User: What is the target?

Reply: It is a DUF3194 domain-containing protein from Thermoprotei, possibly just one domain of it.

User: Here is the target sequence: MKKKYVINLGINLNSLTETFLEELVIKVNEFIRRSIVSKINLGRDLEVNTSITVELSNSLTCDVLVELISSKPIPIEYEVIIDNIIDDAFKLLEDMLLEVSSNDSGSKH

And the starting binder, a nanobody: EVQLVESGGGLVQAGESLRLSCAASGSDFPILSMGWYRQPPGKQREGVAAINLFDRTDYAESVKGRFAISKANAKNTVYLQMNSLRPEDTAVYYCKVRLSAKDYWGQGTQVTVSS

A model of the two together, with the target as the first chain:
């Protein structure tokens, strides 16, 4: 399953570094993989491949690919579960971006 | 439902140290930040220290150099090391956890510093 999200949060994109974008990808991938393990019975016959790409241009985009590979038929309900996991991953990405934006303003504690 | 377990409070003398801990469980989402607030007797609750999921920390000016926040990601636990304690540090200390734009608060633990 492949989904794309274009982030529209009104945040300052110029402050985002390549290193920070890599951290975002790592956190998103960790979340997706943990969620799959918790909600899907992988067993020995089911392999999971994930690919997350975050690109910064005039906007910030996130592409997510989740592949399930099995020698046996894959239950149809797994497609819905993966779809929901990816939507939650986009929510996490938004929350991480907003958290960093709120801390950028330089403030007294 | 997120549950917070706080520990480490107590009565100490000025100049001594305490370590607070707060363990979070029941989270479906990664924790965005964890931290500590305190409420001194008869005063409003004030921020003490926070750490986010990118390991960025923030401290109140009154505790910089004396307090240190840290976390153990594998345990979803935040720690506050409080050194060189002063009577004005006397307060109820509350753990706060931020998750998906919602804050969760601990019940509080009393720290009393006698002179």
């Amino acid at each position: 399953m492949k989904k794309k999200y274009v982030i529209n949060l009104g945040i300052n994109l110029n402050s985002l570094t390549e290193t920070f974008l890599e951290e975002l990808v790592i956190k998103v991938n960790e979340f997706i993989r943990r969620s799959i393990v918790s909600k899907i019975n992988l067993g020995r016959d089911l392999e999971v491949n994930t690919s997350i790409t975050v690109e910064l241009s005039n906007s910030l985009t996130c592409d997510v690919l989740v592949e399930l590979i099995s020698s046996k038929p894959i239950p149809i309900e797994y497609e819905v579960i993966i779809d929901n996991i990816i939507d939650d991953a986009f929510k996490l990405l938004e929350d991480m971006l907003l958290e960093v934006s709120s801390n950028d303003s330089g403030s007294k504690h | 439902e997120v549950q917070l377990v706080e520990s480490g409070g107590g009565l100490v003398q000025a100049g001594e140290s305490l370590r607070l801990s707060c363990a979070a469980s029941g989270s479906d989402f990664p924790i965005l930040s964890m931290g500590w607030y305190r409420q001194p007797p008869g005063k409003q609750r004030e921020g003490v220290a926070a750490i986010n999921l990118f390991d960025r920390t923030d401290y109140a000016e009154s505790v910089k150099g004396r307090f240190a926040i840290s976390k153990a990601n594998a345990k979803n636990t935040v720690y506050l090391q409080m050194n060189s304690l002063r009577p004005e540090d006397t307060a109820v200390y509350y753990c706060k956890v931020r998750l998906s734009a919602k804050d969760y608060w601990g019940q509080g633990t009393q720290v009393t510093v006698s002179s």

Where does it sit?

Reply: Against a mostly helical surface mixing hydrophobic and charged side chains. Numbering is sequential along each chain, not an antibody scheme. All structures and binding effects here are computed predictions, not experimental measurements.

User: Take the starting binder as the reference. Its F29 packs on target F31, K91 and L92, L32 on target D95, and Y59 has no steady contact. Would F29→W/L32→F/Y59→L help or hurt?

Reply: Hurt, by prediction. No reliable pose emerges. The larger CDR1 rings may crowd the interface, but no mutation is isolated.

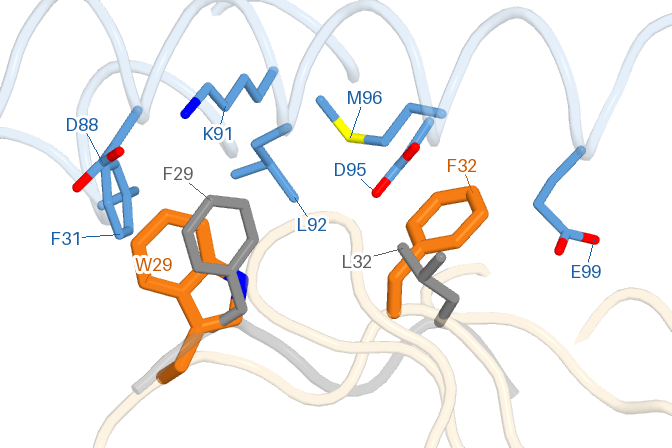
F29→W/L32→F near target F31, K91, L92 and D95, with old side chains gray, new ones orange and target residues blue. Here and below, any dashes link polar atoms that lie close in one sampled model; the text goes by what most predictions agree on, which may be fewer bonds.

User: Binder D55 and T57, in CDR2, make no steady target contact. What's the binding outcome of D55→N/T57→I?

Reply: A predicted reduction, with the placement uncertain. The contacts don't explain it.

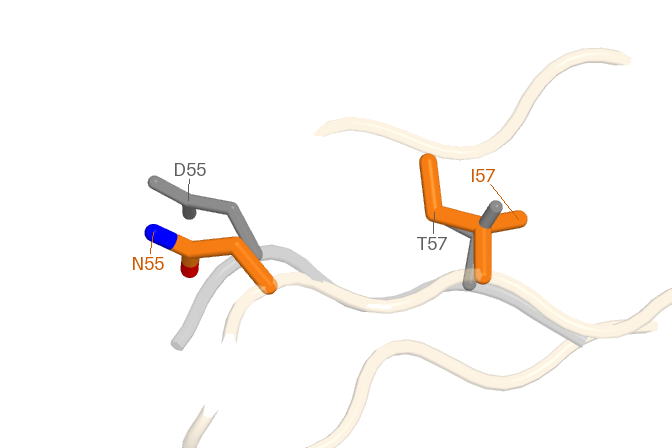
D55→N/T57→I laid onto the reference pose, with no target residue close enough to draw.

User: Binder P30 rests on target F31 and L92, and L53 on target M96. True or false: P30→I/L53→R binds less well than the reference.

Reply: True, as modelled, and the docking is unresolved. Losing proline's rigidity could matter, as could putting arginine near target K27.

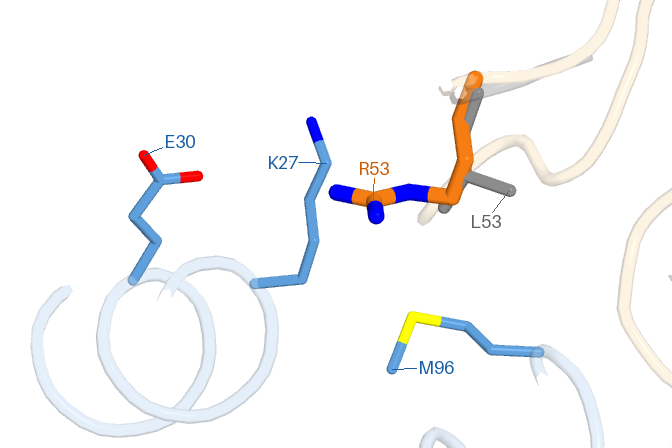
L53→R laid onto the reference pose, near target K27, E30 and M96.

User: Binder F54 covers target F20, E23, L24, M96 and V100, R56 grazes target F20 and V100, and D58 meets target H109. Would swapping to F54→V/R56→L/D58→N improve our hit?

Reply: No, a predicted setback, without a dependable pose. Valine may be too small for that broad patch, though the other mutations could contribute.

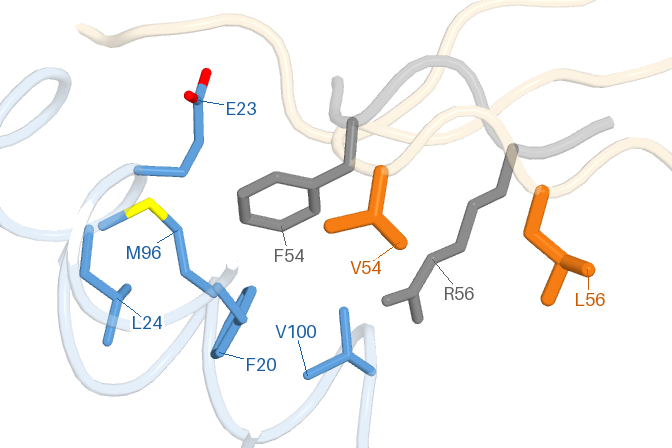
F54→V/R56→L near target F20, E23, L24, M96 and V100.

User: Binder L32 lies on target D95, and F54 on that same patch. Is L32→F/F54→Y an upgrade or a downgrade?

Reply: A computed downgrade, with no clear binding mode. Tyrosine's hydroxyl may suit the greasy patch poorly, or position 32 may lack room for a ring.

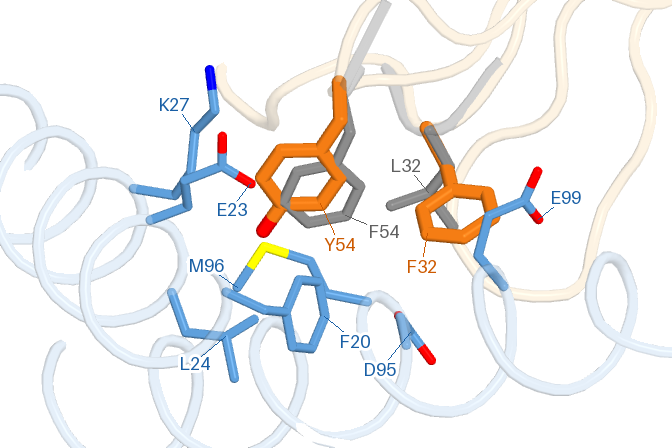
L32→F/F54→Y laid onto the reference pose, near target F20, L24, D95 and M96.

User: Binder N52 skims target E99 and N103, and S100 hydrogen-bonds to target D95. Would N52→V/S100→L help or hurt?

Reply: It is expected to hurt. The pose is uncertain, but both mutations put hydrocarbon beside acidic groups, a plausible cost.

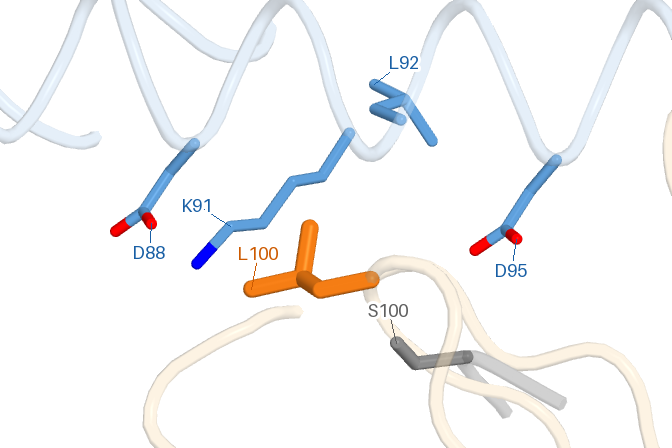
S100→L near target D88, K91, L92 and D95.

User: Binder L32 touches target D95, and L53 target M96. What's the binding outcome of L32→I/L53→I?

Reply: A large predicted improvement, making this the reference. I32 now reaches target E99 as well, and I53 adds target K27. Binder N52 gains packing and a hydrogen bond with E99, while binder R98 loses its salt bridge to E99 and S100 its bond to D95. Isoleucine branches closer to the backbone than leucine, which may seat the loops better; neither mutation can claim sole credit.

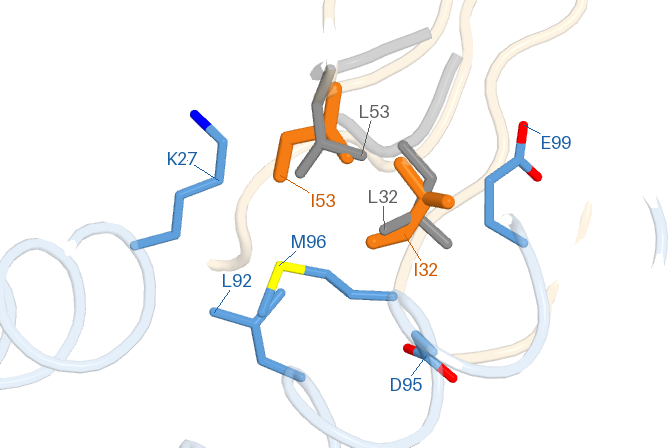
L32→I/L53→I near target K27, L92, D95, M96 and E99.

User: Binder I32 sits on target D95 and E99, S33 brushes E99, and F54's patch now includes target K27. True or false: I32→Q/S33→A/F54→I weakens binding.

Reply: True, and the predicted loss is large. The mutant finds no convincing pose, perhaps because two hydrophobic contacts are disturbed together.

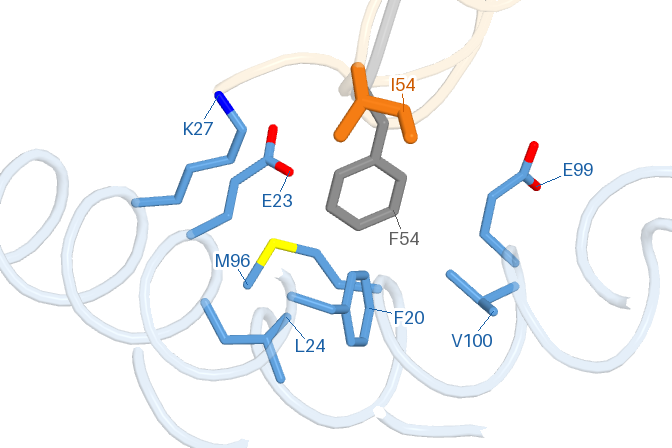
F54→I laid onto the reference pose, near target F20, E23, L24 and M96.

User: Binder D28 has no steady partner, S33 skims target E99, and A101 skims target D95. Would switching to D28→E/S33→F/A101→R improve our hit?

Reply: Yes, a predicted improvement, and it becomes the reference. E28 forms a salt bridge with target K39, F33 packs on target H109, and R101 bridges to target E94 and D95. Binder I53 gains a backbone hydrogen bond to target K27, while F54 leaves target V100. The longer side chains probably reach partners the short ones missed.

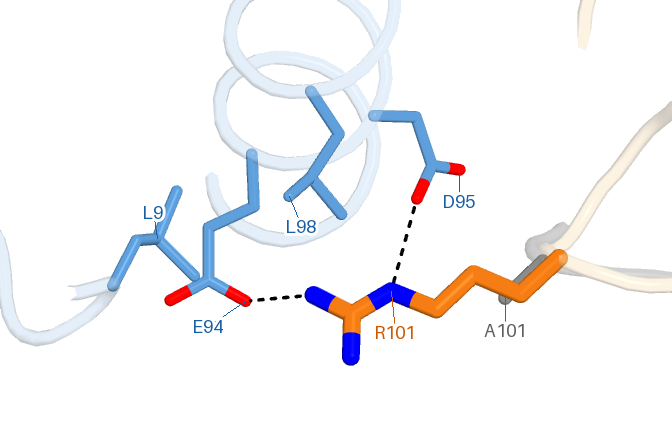
A101→R near target L9, E94, D95 and L98.

User: Binder I32 contacts target D95 and E99; I53 has that backbone bond and packs on target K27 and M96. Is I32→T/I53→L an upgrade or a downgrade?

Reply: A steep predicted downgrade, with no trustworthy placement. Threonine keeps the branching but is smaller and polar, and leucine restores the starting shape, so either could spoil the fit.

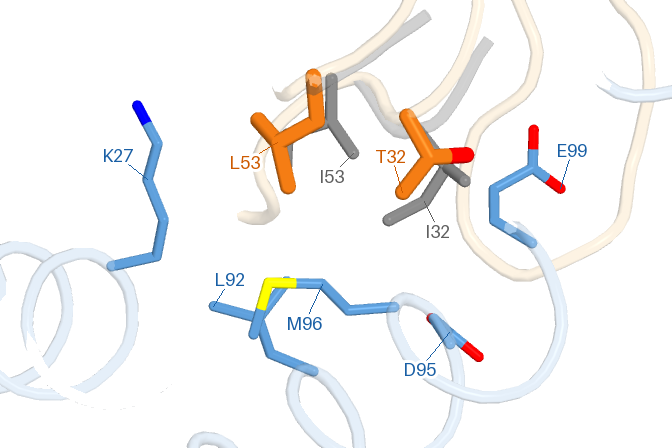
I32→T/I53→L near target K27, L92, D95, M96 and E99.

User: Binder I53 holds target K27 and M96, and R101 pairs with target E94 and D95. Would I53→G/R101→S help or hurt?

Reply: Hurt badly, the predictions say, leaving the pose undetermined. Glycine has no side chain to pack and serine cannot form salt bridges, which likely explains it.

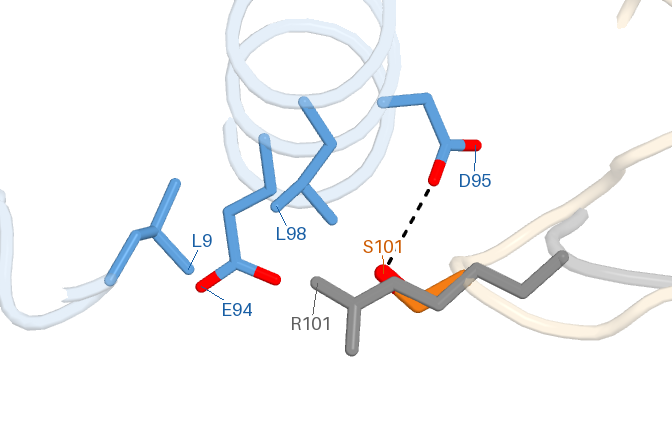
R101→S near target L9, E94, D95 and L98.

User: Starting from those same contacts, what's the binding outcome of I53→F/R101→D?

Reply: A large computed reduction. F53 spreads over target F20, L24, M96, E99 and V100 but gives up K27, and binder F54 loses target K27 and M96. D101 gains a salt bridge to target K91 and a backbone bond to D95, yet sits close to D95's like charge. Competition between the rings and charge repulsion may outweigh the new contacts.

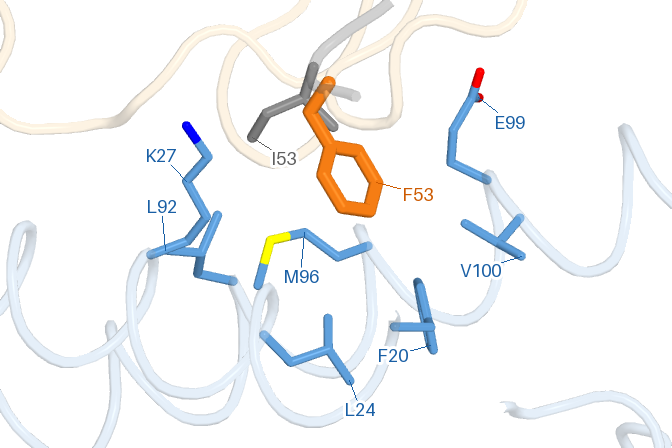
I53→F near target F20, L24, K27, M96, E99 and V100.

User: Binder F33 packs on target H109, which R98 only grazes. True or false: F33→N/R98→K binds less well than the reference.

Reply: True, by prediction. N33 hydrogen-bonds to target E99 instead, and K98 has no steady contact. Binder F54 regains target V100, but F29 loses target L92. The new bond may not repay the lost ring packing.

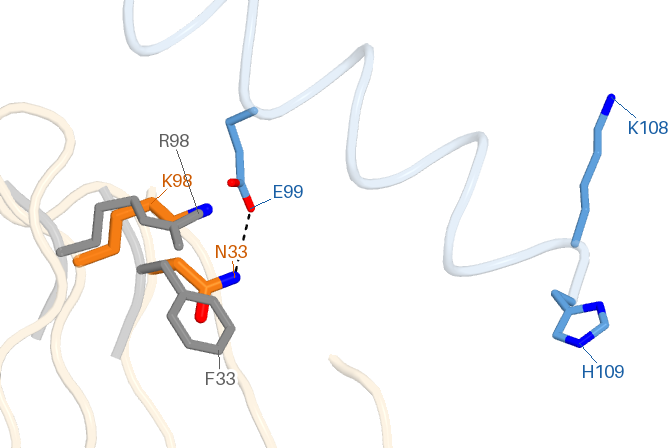
F33→N/R98→K near target E99, K108 and H109.

User: Neither binder M34 nor L99 steadily touches the target. Would adopting M34→W/L99→V improve our hit?

Reply: Yes, a modelled improvement, and this is now the reference. Neither new residue makes steady contact, and the only addition is binder E28 nearing the like charge of target D88. The contacts don't explain the gain; better internal loop support is one guess.

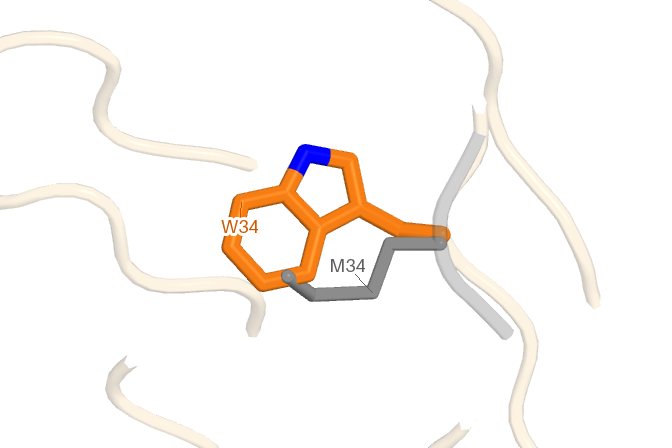
M34→W, with no target residue close enough to draw.

User: Binder I31 has no steady contact, and S100 just brushes target D95. Is I31→V/S100→R an upgrade or a downgrade?

Reply: A predicted upgrade, carried forward as the reference. V31 stays off the target. R100 forms a salt bridge with D95 and packs on target K91 despite their like charges. Binder K96 gains packing and a hydrogen bond at target H109, while binder F29 loses target L92 and D58 loses a salt bridge to target K108. A second arginine at the acidic patch is a plausible reason, though it isn't tested alone.

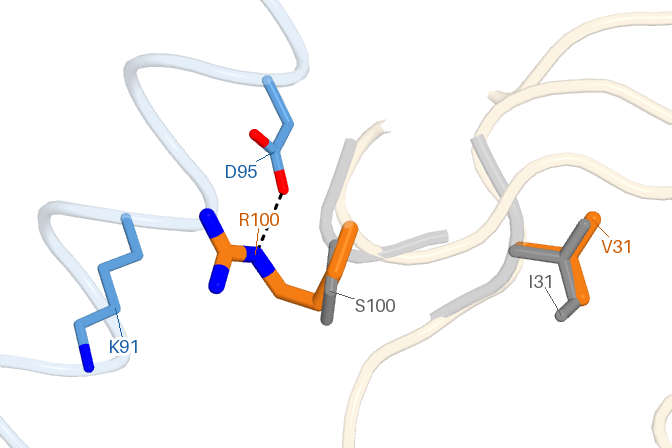
I31→V/S100→R near target K91 and D95.

User: Binder N52 hydrogen-bonds to target E99, and F54 covers target F20, E23, L24, K27, M96 and E99. Would N52→R/F54→L help or hurt?

Reply: It is predicted to hurt greatly. The pose shifts: R52 hardly reaches E99, and L54 keeps only F20 and E23. Binder I53 picks up target F20 and V100 but loses its backbone bond, F33 leaves target H109, and R98 bridges to E99. Leucine probably underfills the patch, and arginine may be too long at 52.

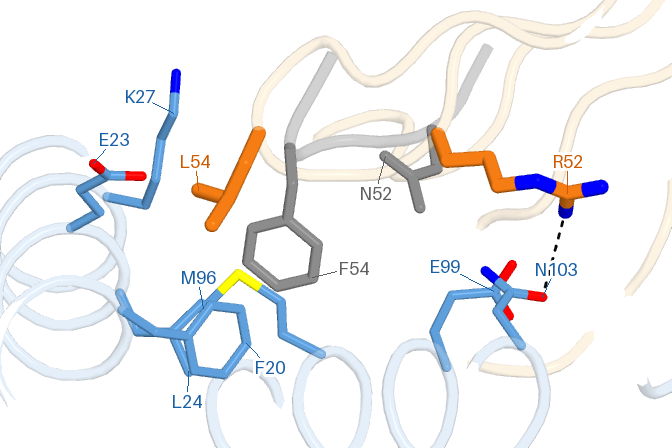
N52→R/F54→L near target F20, E23, L24, M96 and E99.

User: Binder I32 rests on target D95 and E99, and F54 on that same patch. What's the binding outcome of I32→N/F54→W?

Reply: A large predicted reduction, again with a shifted pose. N32 only skims the target. W54 packs widely and hydrogen-bonds to target M96's backbone, but loses K27. Binder R98 bridges to target E99, while the N52 and I53 hydrogen bonds and F33's packing disappear. The bigger ring or the weaker packing at 32 may displace the loops.

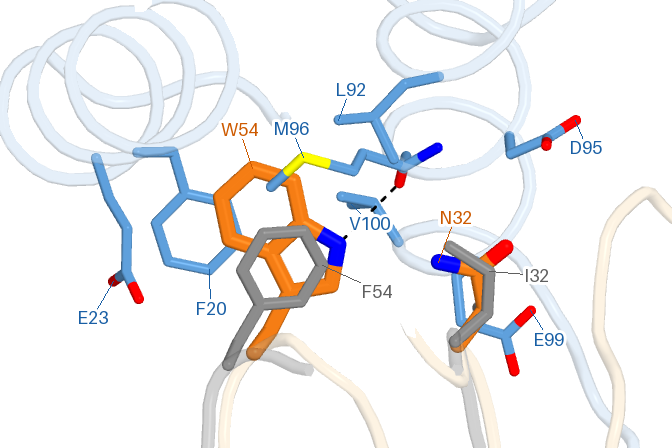
I32→N/F54→W near target F20, E23, D95, M96 and E99.

User: Binder F29 packs on target F31, D88 and K91, N52 bonds to target E99, and R100 meets target K91 and D95. True or false: F29→I/N52→D/R100→Q weakens binding.

Reply: True, as computed. I29 trades F31 for target L92, D52 puts a negative charge against E99, and Q100 makes only a backbone hydrogen bond to D95. Binder R101 also loses its D95 salt bridge. Poorer charge matching is a likely cause.

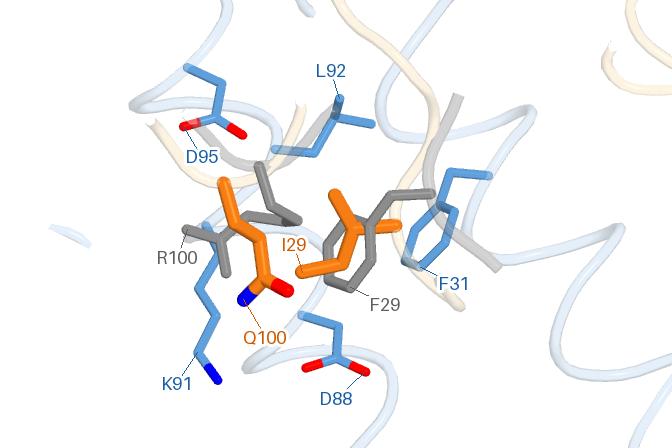
F29→I/R100→Q near target F31, D88, K91, L92 and D95.

User: Binder F54 spans its patch around target F20 and M96, and R98 grazes target H109. Would swapping to F54→M/R98→N improve our hit?

Reply: No, a major predicted setback. M54 retains only target F20 and E23, N98 has no steady contact, and binder I53 loses its backbone bond to target K27. Flexible methionine seems a poor substitute for a flat ring.

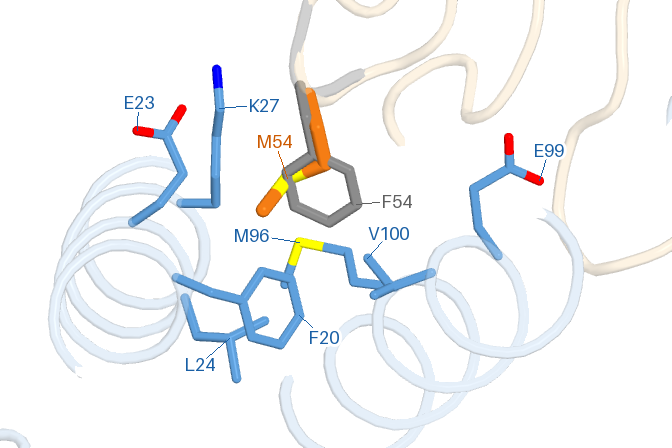
F54→M near target F20, E23, L24, K27 and M96.

User: Which design comes out best?

Reply: The one carrying D28→E/I31→V/L32→I/S33→F/M34→W/L53→I/L99→V/S100→R/A101→R. It is predicted to bind far better than the start, with a confidently modelled interface.

Its sequence is: EVQLVESGGGLVQAGESLRLSCAASGSEFPVIFWGWYRQPPGKQREGVAAINIFDRTDYAESVKGRFAISKANAKNTVYLQMNSLRPEDTAVYYCKVRVRRKDYWGQGTQVTVSS

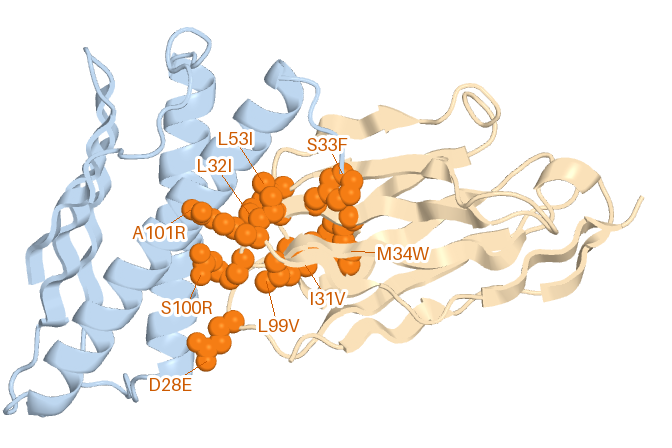
The final complex, target pale blue and binder pale orange, with side chains that differ from the start as orange spheres.

User: What does this target want from a binder?

Reply: The predictions favor a closely fitted hydrophobic center with matched charges around it. In CDR2, that means binder F54 over target F20, L24 and M96, I53 against target K27 and M96, and a small neutral N52 hydrogen-bonding to target E99. In CDR1, they favor F29 and P30 on target F31, I32 across target D95 and E99, F33 on target H109, and E28 reaching target K39. In CDR3, they favor arginines at 100 and 101 facing the target's acidic E94 and D95 patch. Binder W34 and V99 are worth keeping, though their role is unclear.

They disfavor replacing F54, whether with smaller or larger side chains, along with polar residues at 32, glycine or a ring at 53, and acids at 52 or 101. Since every mutant combines mutations, these preferences for individual positions remain inferences.